Side-chain replacements in a nanobody against an ArsR family regulator

The target was an ArsR family transcriptional regulator from Bradyrhizobium.

Target sequence: MSGLLDSSTLNPRLGLATSFNHRHRQFLEHLRGGEWVPAVDLPDQAKLKLTLLRHQWIEIREADGKVSYRITAGGLAEMSKPTRVR

Starting nanobody, numbered sequentially along the chain: EVQLVESGGRLVRTGGSLRLSCAASGRTSSISLMGWFRQAPGKEREVVAAILFSNGIVWHADFVKGRFTISRDNAKNTVYLQMNSLKPEDTAVYYCAAEASSRSGSGIQYWGQGTQVTVSS

Co-folded model of the target and the binder:
């Protein structure tokens, strides 16, 4: 039984089952333009980035020695929804 | 400053398994995210997997389809890539990468020198 993969899959508080929220929106604002943004130009919030990757709201690549992130169509769709605060 | 050293790359047969290691040293307390990339001859470097250094949450690229698993050793600043069901198209130099927190709030990236994996038919 693999502990890390199974543990991450079974623990929704670690990002897999978390619904889109204020923190996700705040981070995605840096990516709203749709361009690849180098990691050095983004907040270093690793847990949020990994959560967004697991939800497929962002994607990651490497070019010219730089890791970069871009918002996906799924992420843009989430950004388009109203945010309810209660 | 962070230094990354990969090891474990070698020649294996199709269908085989291999475990890569990446040891981190230096200011490792600033490391937040680690991952594996690979670069086949004549191709761009592509992301394989990532792991959150603090609590071990993982992400894998779709093309590995459960064949590869990233993990870490809590007692050593080391991450692993377990590669199963290897195919010739997995032949590449595998690079370890780390993202470290800076005091300015932006991530700083470090790269290892790579380890060669060759999968023969």
């Amino acid at each position: 039984m693999s502990g890390l993969l199974d543990s991450s899959t079974l623990n929704p508080r670690l990002g897999l089952a978390t619904s889109f929220n204020h923190r996700h929106r705040q981070f995605l604002e840096h990516l709203r333009g749709g361009e690849w943004v180098p990691a050095v130009d983004l907040p270093d919030q690793a847990k949020l980035k990994l959560t967004l990757l697991r939800h497929q709201w962002i994607e990651i690549r490497e070019a010219d020695g730089k890791v970069s992130y871009r918002i996906t169509a799924g992420g843009l769709a989430e950004m388009s929804k109203p945010t309810r605060v209660r | 400053e962070v230094q990354l050293v990969e090891s474990g790359g070698r020649l294996v047969r199709t269908g085989g398994s291999l475990r890569l290691s990446c040891a981190a040293s230096g200011r490792t307390s600033s490391i937040s995210l680690m991952g594996w990339f690979r670069q086949a001859p004549g191709k761009e470097r592509e992301v394989v997997a990532a792991i959150l250094f603090s609590n071990g949450i993982v992400w894998h690229a779709d093309f590995v389809k459960g064949r590869f698993t990233i993990s870490r050793d809590n007692a050593k600043n080391t991450v692993y890539l377990q590669m199963n069901s290897l195919k010739p198209e997995d032949t590449a130099v595998y690079y370890c990468a780390a993202e470290a927190s800076s005091r300015s709030g932006s991530g700083i990236q470090y790269w290892g020198q790579g380890t060669q994996v060759t999968v023969s038919s």

Every structure, and every verdict on whether a replacement strengthened, weakened or maintained binding, was computed rather than measured.

1. Glu99Trp/Ser106Asp underperformed the starting design, the first incumbent, by a wide margin in silico. In the binder's CDR3 loop, Glu99 had formed a salt bridge with target Lys49, and Ser106 had hydrogen-bonded to the backbone of target Val40. The variant could not be placed reliably on the target. Tryptophan cannot supply the negative charge and aspartate lacks serine's hydroxyl, so either replacement could have been responsible.

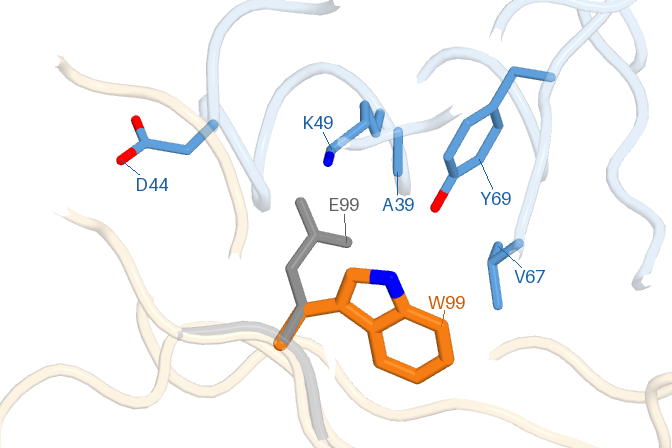
Glu99Trp overlaid on the incumbent's pose near target Asp44, Lys49 and Tyr69, with the old side chain in gray, the new one in orange and target residues in blue. Each close-up shows one of several predicted models, with close polar atoms joined by dashes; a bond that most other predictions lack is treated as absent in the text.

2. Gly56Met/Trp59Met, both in CDR2, also underperformed heavily. Gly56 had made no steady contact, but Trp59 had rested against target Leu50, Leu53, Arg54 and Ile60, a largely hydrophobic patch spanning helix and strand. No dependable pose emerged. A slender methionine would probably cover that patch less well than a broad aromatic ring, although losing the glycine may also have mattered.

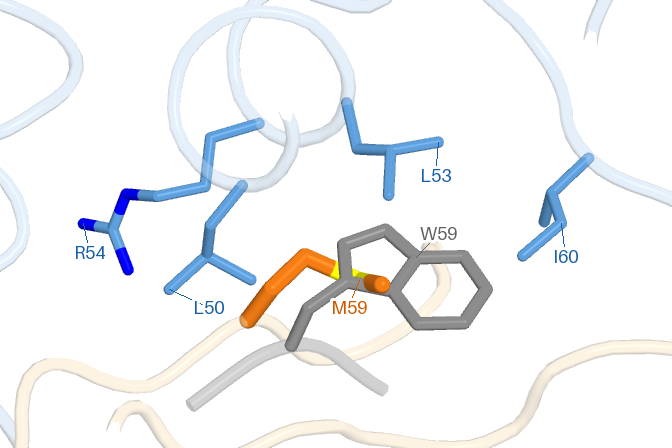
Trp59Met beside target Leu50, Leu53, Arg54 and Ile60.

3. With Leu33Tyr/Gln109Glu, the design fell far below the incumbent. Leu33 in CDR1 had only brushed target Ala46, Leu50 and Tyr69, while Gln109 in CDR3 had lain against target Val67 and hydrogen-bonded to its backbone. The new contacts were uncertain. Tyrosine may have been too bulky, and glutamate exchanged an amide that can donate hydrogen bonds for a charged group that normally only accepts them.

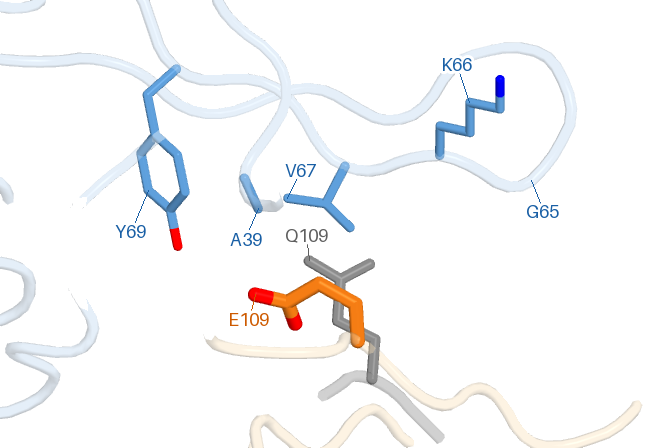
Gln109Glu with target Gly65, Lys66, Val67 and Tyr69.

4. Ser102Thr/Gln109Arg underperformed severely in silico and gave no trustworthy complex. Ser102 in CDR3 had merely grazed target Asp44, and threonine added just a methyl group. Arginine was the more drastic change, putting a long, positive side chain where glutamine had met target Val67. Repulsion from the neighboring target Lys66 was one possible cause.

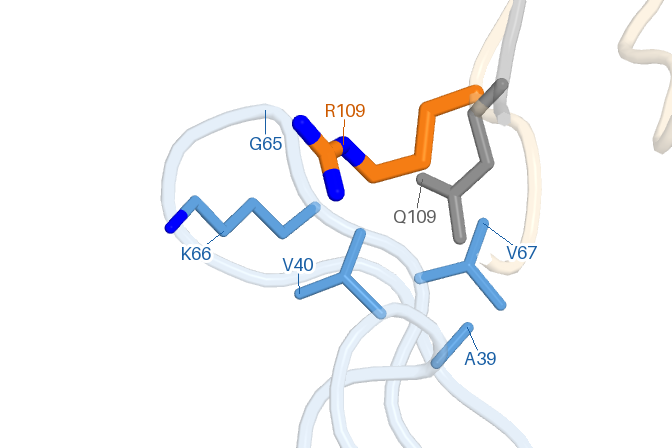
Gln109Arg with target Ala39, Val40, Lys66 and Val67.

5. Leu33Phe/Gln109Met plainly underperformed the incumbent. Methionine is close to glutamine in size, but its side chain could not be expected to keep the hydrogen bond to the backbone of target Val67. Phenylalanine brought a rigid ring to the spot where leucine had skimmed target Ala46, Leu50 and Tyr69. With the pose unresolved, the two effects could not be separated.

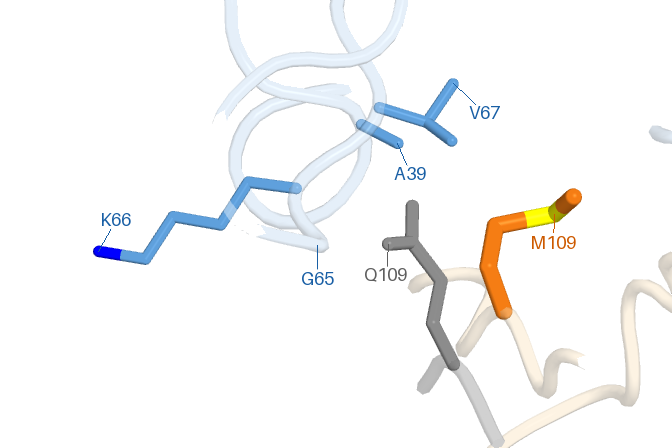
Gln109Met near target Ala39, Gly65, Lys66 and Val67.

6. The CDR2 pair Leu52Tyr/Gly56Asn produced a large drop in predicted binding. Leu52 had nestled against Ala46 and Lys47 on the target helix, whereas Gly56 had no stable partner. The variant found no convincing position. Tyrosine may have fitted the helix poorly, or the loop may have needed glycine's flexibility, which would also agree with the Gly56Met variant.

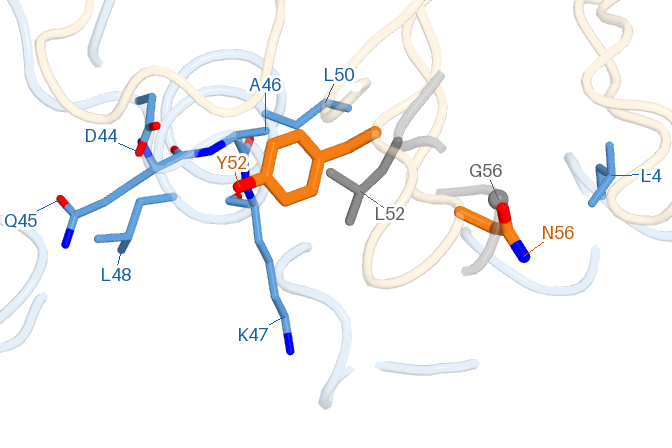
Leu52Tyr/Gly56Asn overlaid on the incumbent's pose, with target Gln45, Ala46, Lys47 and Leu50.

7. Val58Lys/Gln109Ser outperformed the starting design in silico and became the incumbent, so both replacements were carried forward. Lys58 kept the backbone hydrogen bond to target Arg54, and Ser109 kept both the packing and the hydrogen bond at target Val67. Elsewhere, binder Gly107 gained backbone-to-backbone hydrogen bonds with target Ala39 and Val40, and framework Phe37 exchanged contact with target Val67 for Arg61. The shorter serine perhaps let CDR3 settle closer, though neither replacement was tested alone.

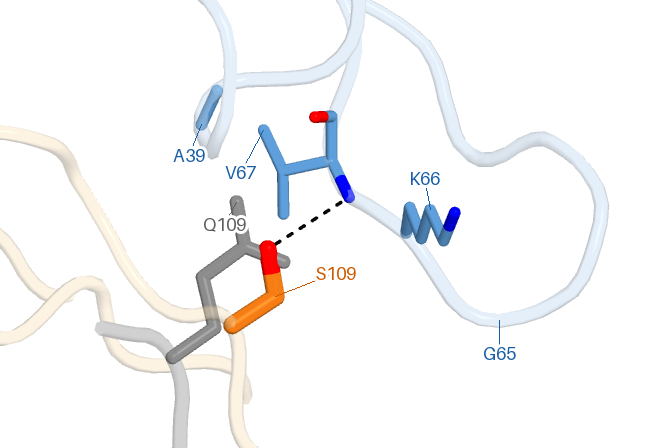
Gln109Ser near target Ala39, Gly65, Lys66 and Val67.

8. Ser101His/Gly107Pro performed on a par with the incumbent and was not kept. Like serine, His101 touched and hydrogen-bonded to target Asp44. Proline, which has no backbone NH, gave up glycine's hydrogen bonds to target Ala39 and Val40 and leaned on Ala39 and Asp44 instead. Binder Ser109 lost its bond to target Val67, and binder Trp111 its packing against target Gly65. The new proline contacts may have offset those losses.

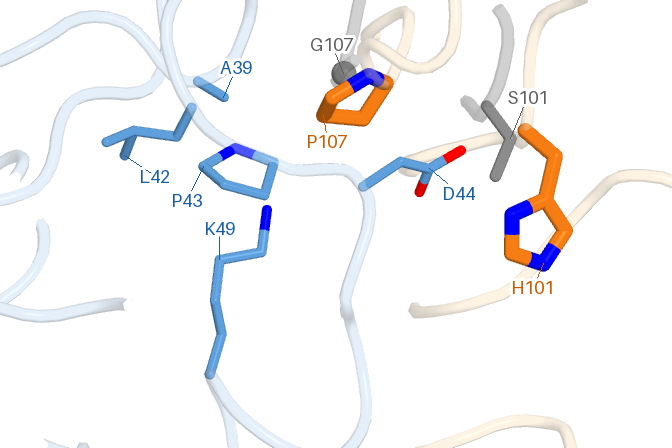
Ser101His/Gly107Pro with target Ala39, Leu42, Pro43, Asp44 and Lys49.

9. Ser101Leu/Ser106Pro underperformed by a long way. Leu101 still touched target Asp44 but could not hydrogen-bond to it, and Pro106 lost serine's bond to target Val40, keeping only a faint contact. Backbone bonds from binder Gly105 to target Asp44 and from binder Gly107 to target Ala39 also disappeared, while binder Leu33 took over from Trp59 against target Leu50. Removing both hydroxyls and stiffening the loop probably unravelled CDR3's polar network.

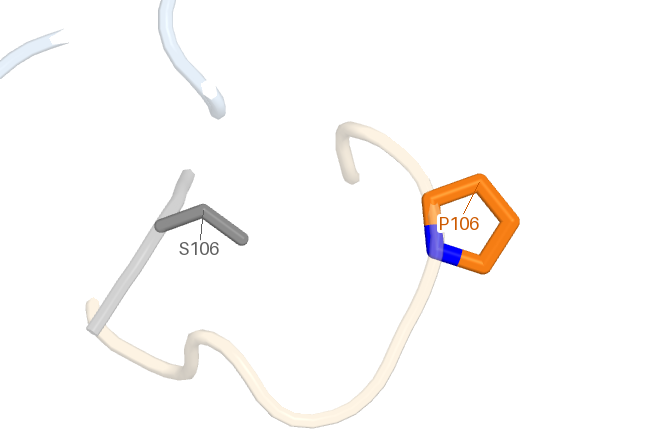
Ser106Pro, with the old binder overlaid on the new pose and no target residue close enough to be drawn.

10. For Ala50Asp/Ser106Lys, predicted binding was far weaker than the incumbent's, and the docking was unreliable. The binder's Ala50 had sat just within reach of the target's Leu50, so aspartate may have forced a charge into greasy surroundings. Lysine, meanwhile, was much longer than the serine that had fitted against target Val40 and bonded to its backbone.

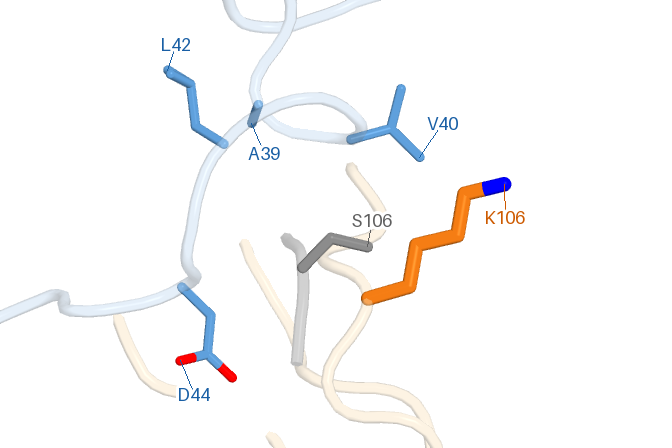
Ser106Lys overlaid on the incumbent's pose, with target Ala39, Val40, Leu42 and Asp44.

11. Ser32Arg/Glu99His greatly underperformed in silico. Ser32 in CDR1 had made only glancing contact with target Asp44 and Ala46. Glu99 had been much more engaged, pairing with target Lys49, hydrogen-bonding to Tyr69 and packing against Ala39 and Tyr69. No clear pose was obtained, but histidine could not have supplied the negative charge, and arginine may have crowded the edge of the site.

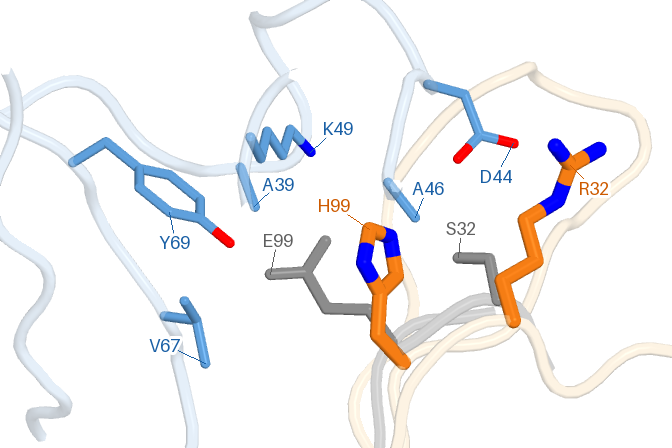
Ser32Arg/Glu99His with target Asp44, Ala46, Lys49 and Tyr69.

12. Glu99Leu/Gly105Arg likewise finished far behind, with no credible placement on the target. Leucine offered hydrophobic bulk but nothing to pair with the charge of target Lys49 or the hydroxyl of Tyr69. Arginine replaced a glycine whose backbone had bonded to that of target Asp44. The lost carboxylate was a reasonable suspect, since the tryptophan and histidine variants at binder position 99 had shared that loss.

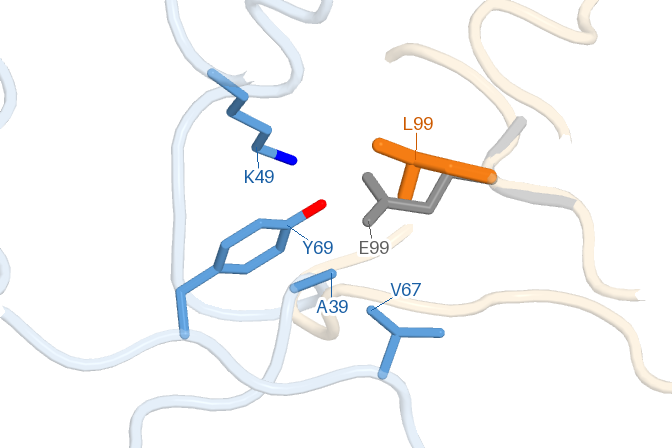
Glu99Leu overlaid on the incumbent's pose, with target Ala39, Lys49, Val67 and Tyr69.

13. Lys58Thr/Gly105Arg outperformed the incumbent by a large margin in silico, and both replacements were carried forward. Thr58 preserved the backbone hydrogen bond to target Arg54. Arg105 gave up glycine's bond to target Asp44 and lay against target Val40, while binder Ser106 left Val40 to rest on Asp44. Binder Leu33 gained packing with target Ala46, and binder Ser101 lost its hydrogen bond to Asp44. Arginine's long aliphatic stem may have suited the valine, and threonine may have steadied the strand in CDR2, but the credit could not be divided. The result also pointed to Glu99Leu as the likelier problem in the previous variant.

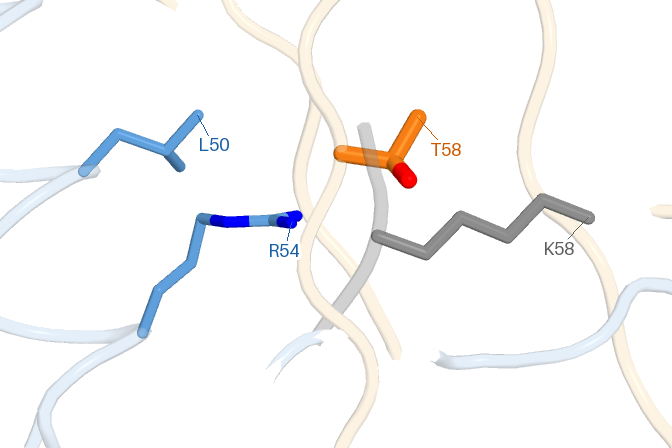
Lys58Thr beside target Leu50 and Arg54.

14. Leu33Asn/Arg105Gly sharply underperformed the new incumbent and left the pose in doubt. Polar asparagine replaced the leucine that had rested on target Ala46, and the return to glycine removed the side chain covering target Val40. Lost nonpolar contact at either site could have explained the decline.

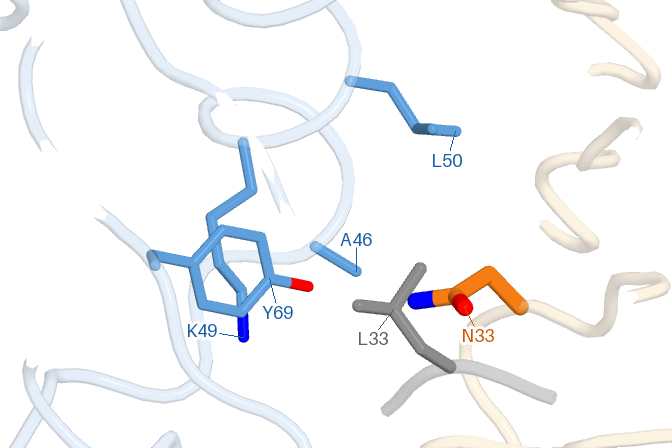
Leu33Asn with target Ala46, Lys49, Leu50 and Tyr69.

15. Leu33Trp/Ile108Phe brought another steep fall in silico. Leu33 had packed against target Ala46, whereas Ile108 in CDR3 had scarcely reached target Val40. The complex could not be modelled with confidence. As with tyrosine and phenylalanine earlier, an aromatic ring at binder position 33 may have been too large for the space beside the target helix.

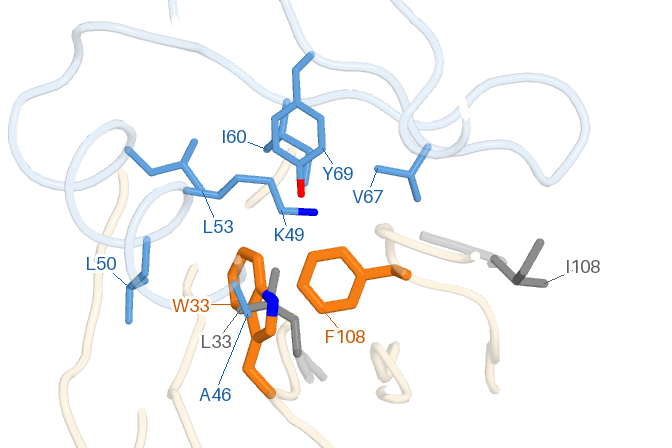
Leu33Trp/Ile108Phe with target Ala46, Lys49, Leu50, Leu53 and Tyr69.

16. Ser32Ile/Ile108Met underperformed by a wide margin. Ile32 turned a marginal contact with target Ala46 into real packing, while Met108 lost the light touch on target Val40. Binder Leu33 gained contact with target Leu50, but binder Trp59 came away from target Ile60. These modest trades did not clearly explain so large a drop.

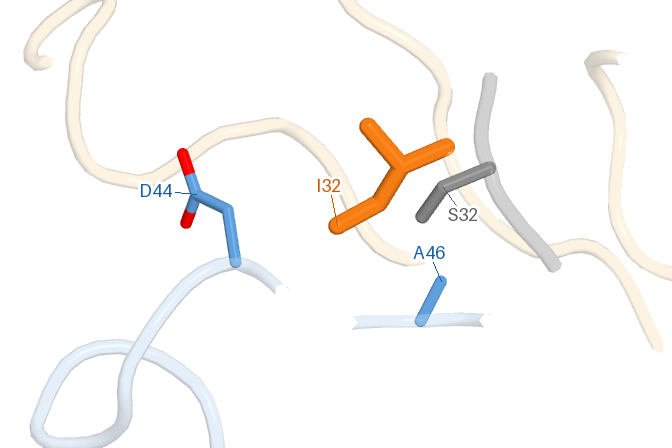
Ser32Ile beside target Asp44 and Ala46.

17. With Ser32Met/Ser101Asp, the design again fell far short of the incumbent. Met32 packed against target Ala46, as isoleucine had. Asp101 put a negative charge close to target Asp44, which serine had only brushed, and binder Glu99 lost its packing with target Tyr69. Repulsion between the aspartates was a likely cause, although extra bulk at position 32 may have contributed.

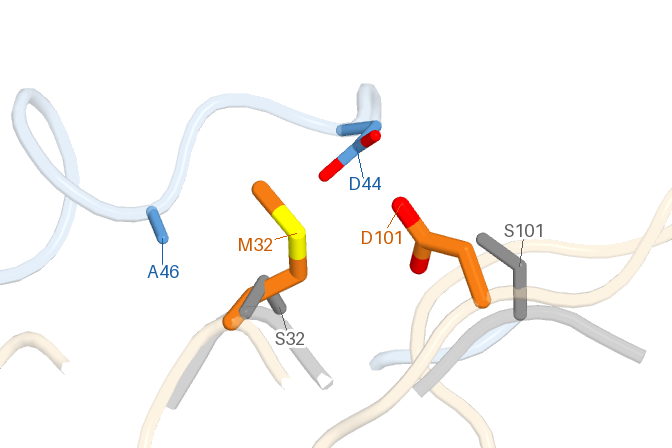
Ser32Met/Ser101Asp beside target Asp44 and Ala46.

18. Leu33Gln/Gly107Ser underperformed badly in silico. Gln33 traded packing against target Ala46 for a hydrogen bond to Tyr69. Gly107 had by now been only loosely in touch with target Ala39 and Val40, whereas Ser107 bonded to both backbones, packed against Ala39 and hydrogen-bonded to target Lys49. Binder Ser101 and Arg105 gained bonds to target Asp44, and binder Ser106 left Asp44 to bond with Val40, but binder Thr58 lost its bond to target Arg54. The added hydrogen bonds perhaps failed to repay the lost contacts and the cost of stripping water from polar groups.

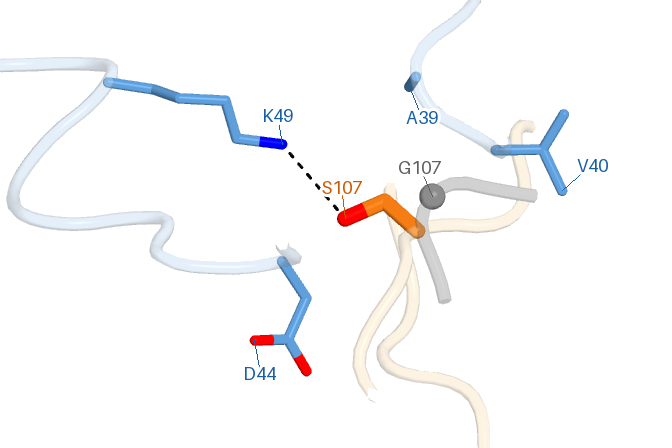
Gly107Ser with target Ala39, Val40, Asp44 and Lys49.

19. Ile57Gly/Ile108Phe roughly matched the incumbent, which stayed in place. Glycine surrendered most of Ile57's contact with target Leu50 and Arg54, while Phe108 packed against target Val40, which isoleucine had hardly reached. A loss in CDR2 may have cancelled a gain in CDR3, or both may have been minor. The tolerance of Phe108 here suggested that Leu33Trp had been the greater liability in variant 15.

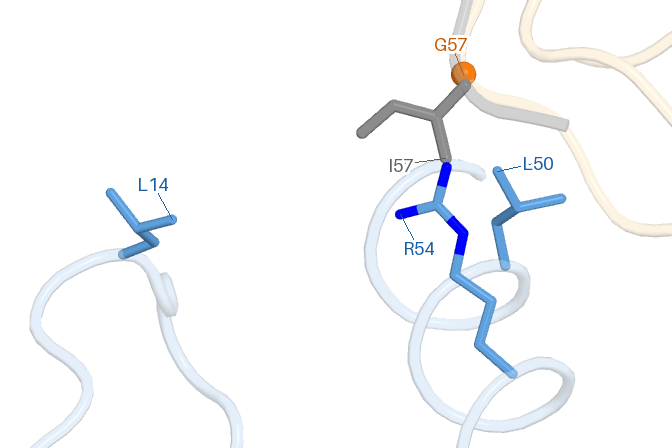
Ile57Gly with target Leu14, Leu50 and Arg54.

The best design overall was variant 13, which differed from the start by Val58Thr/Gly105Arg/Gln109Ser. It far outperformed the starting nanobody in silico, and its interface was predicted with confidence.

Final sequence: EVQLVESGGRLVRTGGSLRLSCAASGRTSSISLMGWFRQAPGKEREVVAAILFSNGITWHADFVKGRFTISRDNAKNTVYLQMNSLKPEDTAVYYCAAEASSRSRSGISYWGQGTQVTVSS

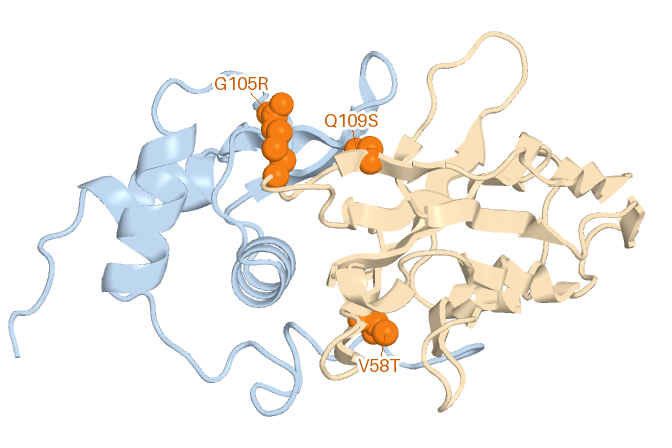
The whole final complex, with the target in pale blue, the binder in pale orange and the side chains that differ from the start as orange spheres.

Along the target helix, the predictions favored hydrophobic cover: binder Leu33 against Ala46, Leu52 against Ala46 and Lys47, and the broad ring of Trp59 across Leu50, Leu53, Arg54 and the nearby Ile60. Binder Ile57 added packing but could be given up when Phe108 came with it, and Thr58 held target Arg54 through its backbone. The favored polar anchor was binder Glu99, whose carboxylate paired with target Lys49 and Tyr69.

At the target's loop, the predictions favored the combination that put binder Arg105 against Val40 and a small Ser106 against Asp44. At the target's strands, they favored a short hydrogen-bonding side chain, binder Ser109, beside Val67. The nanobody's framework residues Phe37, Arg45, Val47 and Trp111 covered target Ile60 to Glu62, Gly65 and Val67, though they were never varied.

Because replacements always came in pairs, the things to avoid remained inferences. The predictions disfavored binders that lost the acid at 99, carried aromatic or polar side chains at 33, enlarged 32, or replaced Leu52, Gly56, Trp59 or Ser106. They also went against charge at binder positions 50 and 109, and an acid at 101 facing target Asp44. Extra hydrogen bonds alone were no guarantee of better predicted binding.